# Side-chain swaps in a minibinder against a Nocardia C40 peptidase

The surface covered by the binder, on a C40 family peptidase from Nocardia, was formed mainly by helices near the start of the target chain and by adjacent strands. Nothing here was measured: all structures and binding effects were computational predictions.

Target sequence (possibly one domain of the protein): MAEFLATAGVNLAETLNEVGSSSGSAEFPLPIASPRGLAALALATTQVGKPYQWGGNGPHAWDCSGLVQWAYRQVGIKLPRTTWEQAKVGIPVAFIGLAPGDVVVLNRDGSHVGIYAGMGQILNAYDWGVPVGLTPLREFNIYAIRRFF

Starting binder, 74 residues in three helices: MKLSYEEVEKEFKRLLREKKRAKSDKEMDKIFEKMKEALMEAVKNGMSIEEVAGLGPFLIPALYIREEMKKKNQ

Computed backbone of the complex, before any changes:
Amino acid sequence: MAEFLATAGVNLAETLNEVGSSSGSAEFPLPIASPRGLAALALATTQVGKPYQWGGNGPHAWDCSGLVQWAYRQVGIKLPRTTWEQAKVGIPVAFIGLAPGDVVVLNRDGSHVGIYAGMGQILNAYDWGVPVGLTPLREFNIYAIRRFF
Amino acid sequence: MKLSYEEVEKEFKRLLREKKRAKSDKEMDKIFEKMKEALMEAVKNGMSIEEVAGLGPFLIPALYIREEMKKKNQ
């Protein structure tokens, strides 16, 4: 298990090098991401391009918390349905420790949620007319960050 | 399609190299869809959670490049 997780971190670095130069020494090292979190992120990424729908539970359309719930269910973790409930489960994470796969509840009122994808990006079902995809994290206030194992 | 972890990893690396050379949204979307299909097929054929976690990092840079290309075309 530990070797496989270390390999996942190496694969990310190799992938980033292949798709473009990254400044090396000024960047923080990648935190140790949860393997289930990384898998949930990968599975959520397969939904990119699908439409947003209020109350959407898939497989054809998603709302924000429904996508996150589905992704984590695929890796054996049952999340509650709403953003506010999702903000209350798992291990709390400080912003400095944010890692790909973390569930990030967003807006000052906690009304939105996505999965941190690294590189300052949130993978989310954002809003009507916006297909599932990446949105810059800096567009949001952060309400809670939660990690699951 | 027969997919082991090593075969999917090799295919993802190949597709990411093609993606770096792609010059249009259509080429980028096509490559990204191939990567999604490969992962979903492997999951259907029983790929473990640990293996999926190892392949996830290949999808995220691919998605990031796709989204950056879309922004430049707007």

A script chose the swaps. Each mutant was made from the parent sequence, meaning the best design so far, and compared with it.

## p.Tyr5Trp + p.Glu51Phe + p.Leu63Lys

Binder Tyr5 and Glu51 both lay against target Phe4, and binder Leu63 against target Val48 and Leu134. The mutant scored far below the parent sequence. It could not be placed reliably on the target. Lysine's charge may have suited that nonpolar patch poorly, though the aromatic swaps could also have contributed.

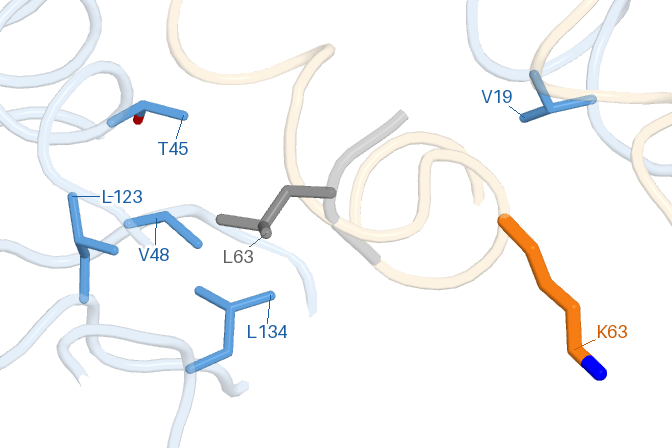
The p.Leu63Lys swap near target Val48 and Leu134, overlaid on the parent's pose, with the old side chain gray, the new one orange and target residues blue. Throughout, dashed lines are the polar contacts of just the one model drawn; the text goes by what most predictions agree on, which may be fewer bonds.

## p.Met40Leu + p.Tyr64Phe

Met40, in the binder's second helix, touched target Thr46; Tyr64, in the third, touched target Met119, Gln121 and Leu134. This pair was predicted to bind better and was carried forward. Leu40 kept its partner, while Phe64 added target Ala117, which binder Ile60 gave up. Binder Val52 gained target Leu43. Dropping the tyrosine hydroxyl may have suited the mostly nonpolar strand surface, but neither swap was tested alone.

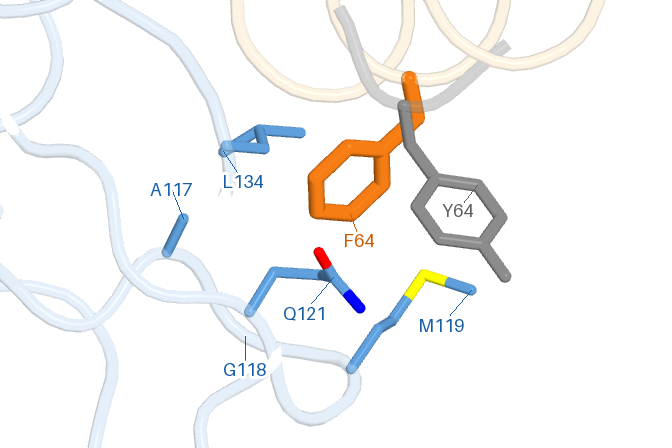
The p.Tyr64Phe swap beside target Ala117, Met119, Gln121 and Leu134.

## p.Ile49Val + p.Leu59Ala

In the binder's third helix, Ile49 met target Arg36 and Val75, and Leu59 met target Ala42 and Thr45. Shortening both was computed to be strongly unfavorable. No dependable binding position emerged, perhaps because the smaller side chains left gaps.

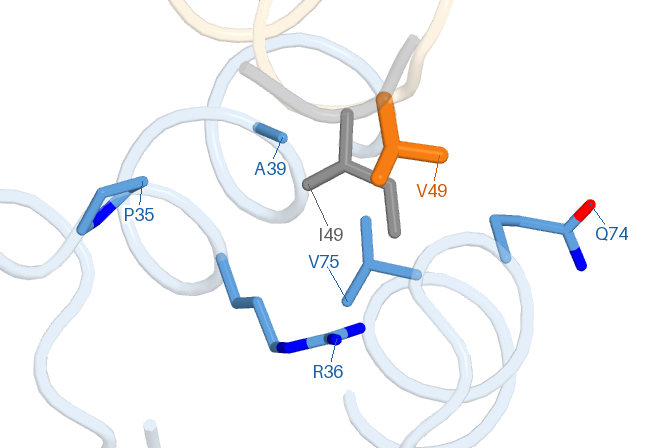
The p.Ile49Val swap near target Arg36 and Val75, overlaid on the parent's pose.

## p.Ala38Thr + p.Ile49Val

Binder Ala38 had no lasting target contact, while Ile49 rested on target Arg36 and Val75. The mutant scored above the parent sequence and replaced it. Val49 kept both partners and Thr38 found none, so the contacts did not explain the gain. Valine's acceptability here pointed to p.Leu59Ala as the previous mutant's likelier problem.

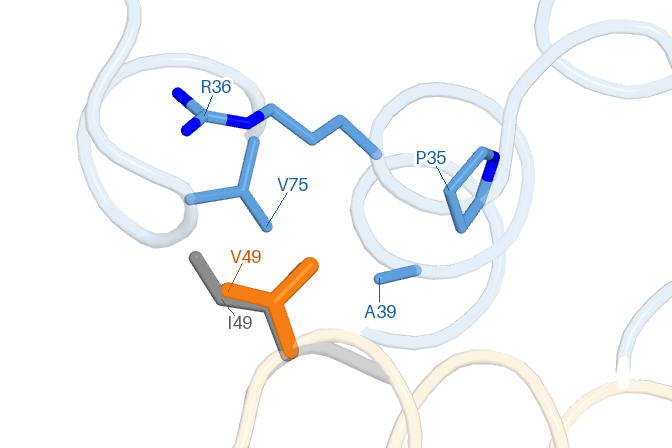
The p.Ile49Val swap near target Arg36 and Val75, with the old binder overlaid on the new pose.

## p.Phe32Tyr + p.Leu59Trp

Binder Phe32 and Leu59 shared target Thr45, with Phe32 also reaching target Val48 and Leu59 target Ala42. The mutant was predicted to bind much worse. Its placement was uncertain; an added hydroxyl, a bulky indole or both may have crowded this spot.

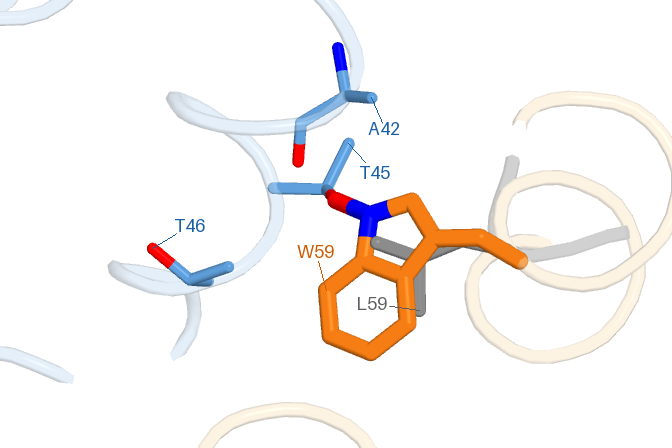
The p.Leu59Trp swap beside target Ala42, Thr45 and Thr46.

## p.Val52Ile + p.Arg66Trp + p.Glu67Thr

Along the binder's third helix, Val52 touched target Ala39 and Leu43, Arg66 grazed target Val48, and Glu67 touched target Leu134. Together the swaps were computed to be favorable, and all three were kept. Trp66 now packed against Val48, while Ile52 and Thr67 retained their partners. Target Leu43 exchanged binder Leu39 for binder Val43. Replacing charged side chains beside nonpolar residues plausibly helped, though the credit could not be divided.

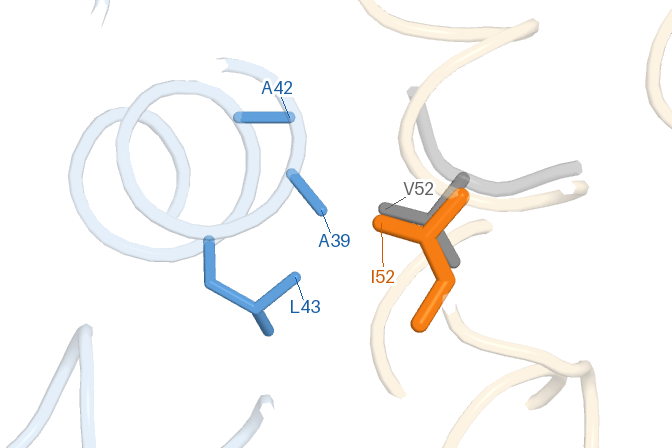
The p.Val52Ile swap beside target Ala39, Ala42 and Leu43.

## p.Ile52Tyr + p.Pro57Ile

Binder Ile52 sat on target Ala39 and Leu43, and Pro57 on target Ala8, Asn11 and Leu12. This mutant scored well below the parent sequence. Tyr52 added target Val75 and a hydrogen bond to the backbone of target Gln74, but Ile57 only brushed target Ala6. Losing proline's close fit on that helix probably outweighed the new contacts.

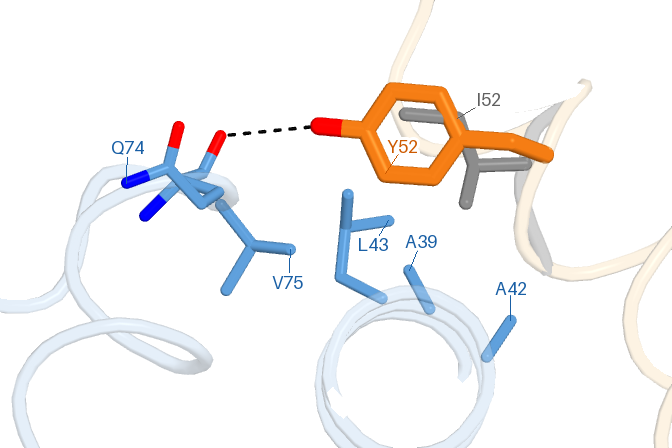
The p.Ile52Tyr swap among target Ala39, Leu43, Gln74 and Val75.

## p.Glu33Asp + p.Ala62Ile

Neither Glu33, in the binder's second helix, nor Ala62, in the third, touched the target consistently. Predicted binding was essentially unchanged, and the parent sequence stayed. The replacements also made no regular contact, which probably explained the neutral result.

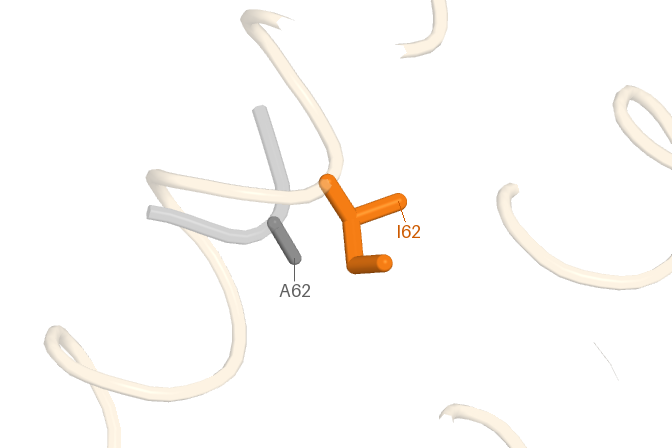
The p.Ala62Ile swap, with no target residue near enough to draw.

## p.Ile60Met + p.Trp66Val

Binder Ile60 contacted target Leu12 and Leu41, and Trp66 covered target Val48. The mutant was predicted to bind worse. Met60 traded Leu12 for target Ala117, and Val66 lost its hold, presumably being too short. The binder shifted, separating its Glu50 from target Met1 and its Pro57 from target Asn11.

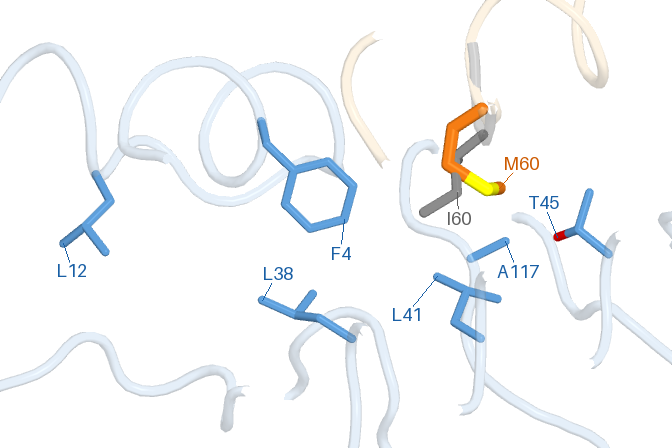
The p.Ile60Met swap among target Leu12, Leu41 and Ala117.

## p.Ser24Asn + p.Val43Pro + p.Gly56Gln

Binder Ser24 lay in a loop without stable target contact, Val43 touched target Leu43, and Gly56 skimmed target Ala42. The combination was computed to be highly unfavorable. Asn24 remained unengaged, Pro43 kept its partner, and Gln56 reached target Leu38. The binder moved: its Val49 gained target Pro35, but its Glu50 left target Met1 and its Pro57 left target Ala8 and Asn11. Proline may have distorted the second helix, or glutamine may have needed room that glycine did not.

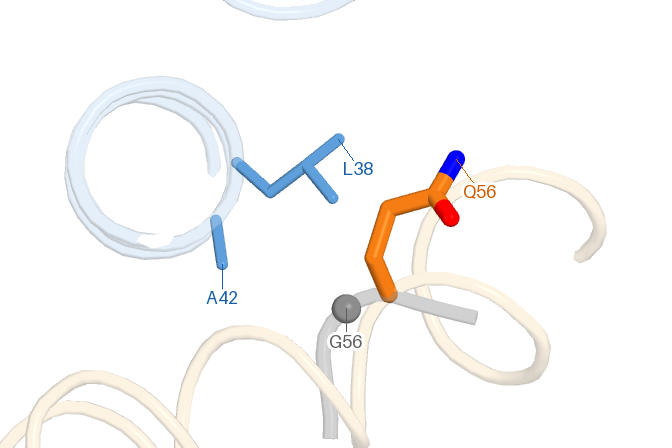
The p.Gly56Gln swap beside target Leu38 and Ala42.

## p.Leu59Ala + p.Leu63Ser

Binder Leu59 and Leu63, a helical turn apart, together covered target Ala42, Thr45, Val48 and Leu134. Swapping both gave a mutant that scored far below the parent sequence. No credible complex was obtained, probably because so much nonpolar bulk had left the middle of the interface.

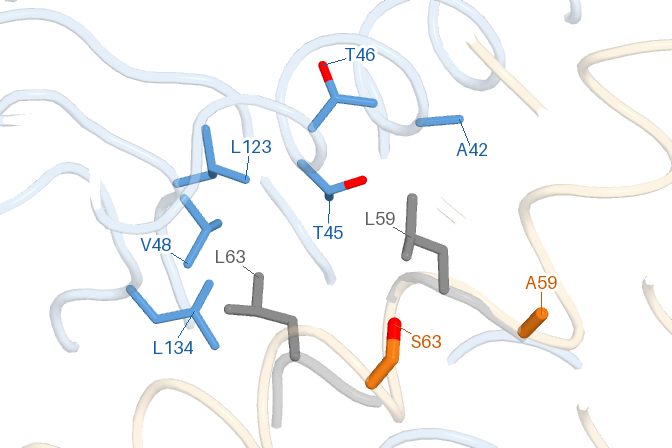
The p.Leu59Ala and p.Leu63Ser swaps near target Ala42, Thr45, Val48 and Leu134.

## p.Pro57His + p.Leu63Arg + p.Phe64Asn

Binder Pro57 met target Ala8, Asn11 and Leu12, and Leu63 met target Thr45, Val48 and Leu134. Binder Phe64 spanned target Leu16, Ala117, Gly118, Met119, Gln121 and Leu134. The mutant was predicted to bind far worse. It took a different position, with His57 just reaching Leu12 and neither Arg63 nor Asn64 engaged. Polar groups were probably poor substitutes on this largely hydrophobic surface.

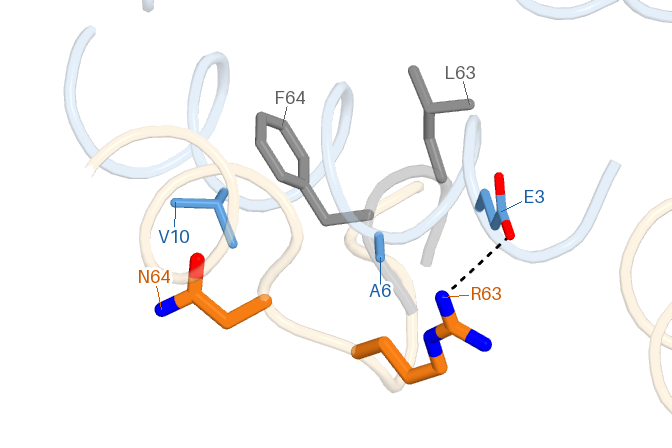
The p.Leu63Arg and p.Phe64Asn swaps with target Glu3, Ala6 and Val10, the old binder overlaid on the new pose.

## p.Val43Met + p.Phe58Asn

Binder Val43 leaned on target Leu43, while Phe58 made only glancing contact with target Asn11. These swaps were computed to be markedly unfavorable. Met43 kept its partner and Asn58 had none. As the binder shifted, its Glu50 lost target Met1 and its Ala53 lost target Leu38. The direct contacts explained little; Phe58 may have supported the binder's own fold.

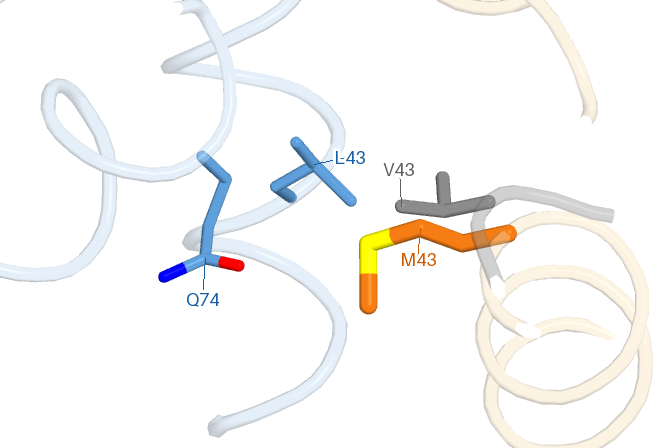
The p.Val43Met swap beside target Leu43 and Gln74.

## p.Lys36Ser + p.Leu39Tyr

Binder Lys36 lay along target Thr46 and hydrogen-bonded to the backbone of target Val48, while Leu39 touched target Ala42 and Thr46. The mutant scored well below the parent sequence. Ser36 kept Thr46 but lost the hydrogen bond, and Tyr39 only grazed Thr46. The binder slid, breaking its Glu50 contact with target Met1 and its Pro57 contacts with target Ala8 and Asn11. Serine was probably too short, and tyrosine possibly too bulky.

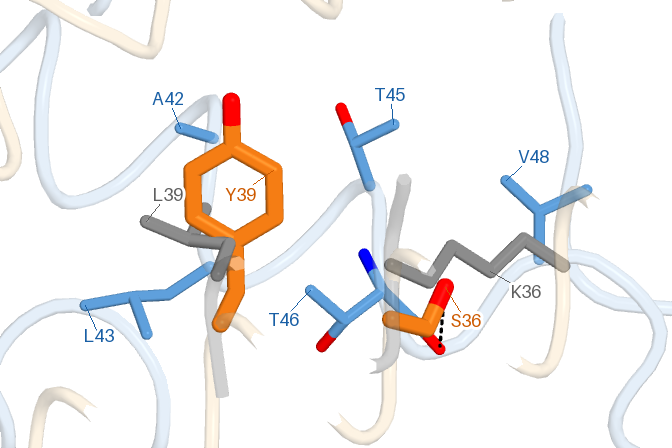
The p.Lys36Ser and p.Leu39Tyr swaps near target Ala42, Thr46 and Val48.

## p.Leu59Gln + p.Trp66Ile

Binder Leu59 packed against target Ala42 and Thr45, and Trp66 against target Val48. Much worse binding was predicted for this mutant. Like every other mutant that changed Leu59, it had no reliable placement, suggesting that both leucine's shape and its nonpolar character mattered. Shrinking Trp66 may have added to the loss.

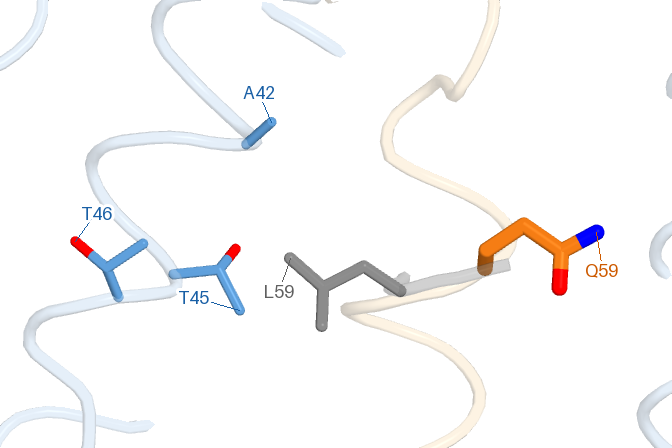
The p.Leu59Gln swap beside target Ala42, Thr45 and Thr46.

## p.Phe32Tyr + p.Ala53Asp + p.Leu63Ile

Binder Phe32 and Leu63 both touched target Thr45 and Val48, with Leu63 extending to target Leu134. Binder Ala53 nestled against target Pro35 and Leu38. The trio was computed to be very unfavorable. The binding position was left unresolved. Aspartate's charge in a snug nonpolar site was one likely cause, though the two subtler swaps were not cleared.

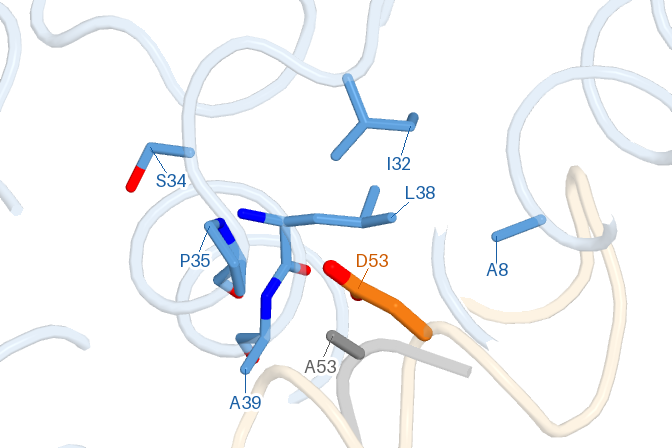
The p.Ala53Asp swap near target Pro35 and Leu38, overlaid on the parent's pose.

## p.Tyr5Trp + p.Phe32Leu + p.Ala53Leu

Binder Tyr5 contacted target Phe4, Phe32 contacted target Thr45 and Val48, and Ala53 contacted target Pro35 and Leu38. The mutant scored far below the parent sequence. No trustworthy arrangement was found. Since the aspartate and leucine mutants both fared poorly, binder position 53 may have lacked room for larger side chains, although accompanying swaps confounded both results.

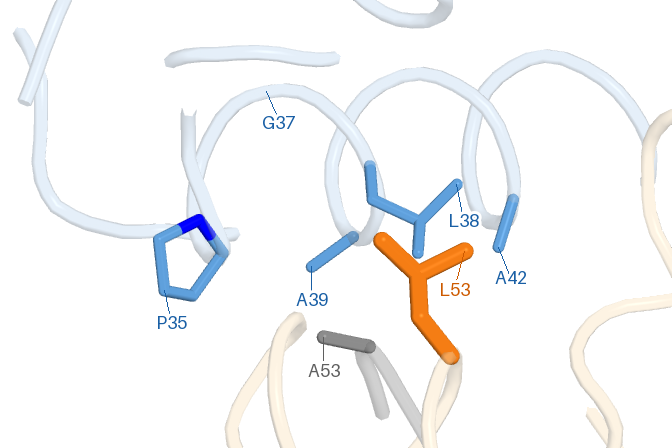
The p.Ala53Leu swap near target Pro35, Leu38 and Ala39, overlaid on the parent's pose.

## The best design

The best design carried p.Ala38Thr + p.Met40Leu + p.Ile49Val + p.Val52Ile + p.Tyr64Phe + p.Arg66Trp + p.Glu67Thr. It was predicted to bind far better than the starting binder, with a confidently modelled interface.

Final sequence: MKLSYEEVEKEFKRLLREKKRAKSDKEMDKIFEKMKETLLEAVKNGMSVEEIAGLGPFLIPALFIWTEMKKKNQ

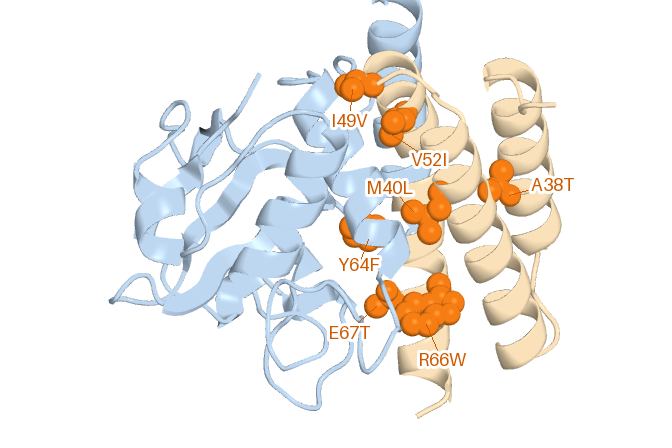
The whole final complex, with the target pale blue, the binder pale orange and side chains that differ from the start as orange spheres.

## What the predictions favored

The predictions favored a closely fitted, mostly nonpolar face centered on the binder's third helix. Binder Leu59 and Leu63, backed by Phe32, covered target Ala42, Thr45, Val48 and Leu134. Binder Phe64 put an aromatic ring on the target's strands, and Trp66 was large enough to reach target Val48. Compact Pro57 and Pro61, with branched Ile60, fitted around target Leu12.

Elsewhere on the binder, the predictions favored small Ala53 against target Pro35 and Leu38, branched aliphatic residues at 49 and 52, and leucines at 39 and 40 along target Thr46. Long Lys36 supplied a hydrogen bond to the backbone of target Val48.

The predictions argued against replacing binder Phe32, Pro57, Leu59 or Leu63, putting polar groups at 59, 63 or 64, enlarging Ala53 or Gly56, and shortening Lys36 or Trp66. Because every mutant combined swaps, these preferences remained inferences.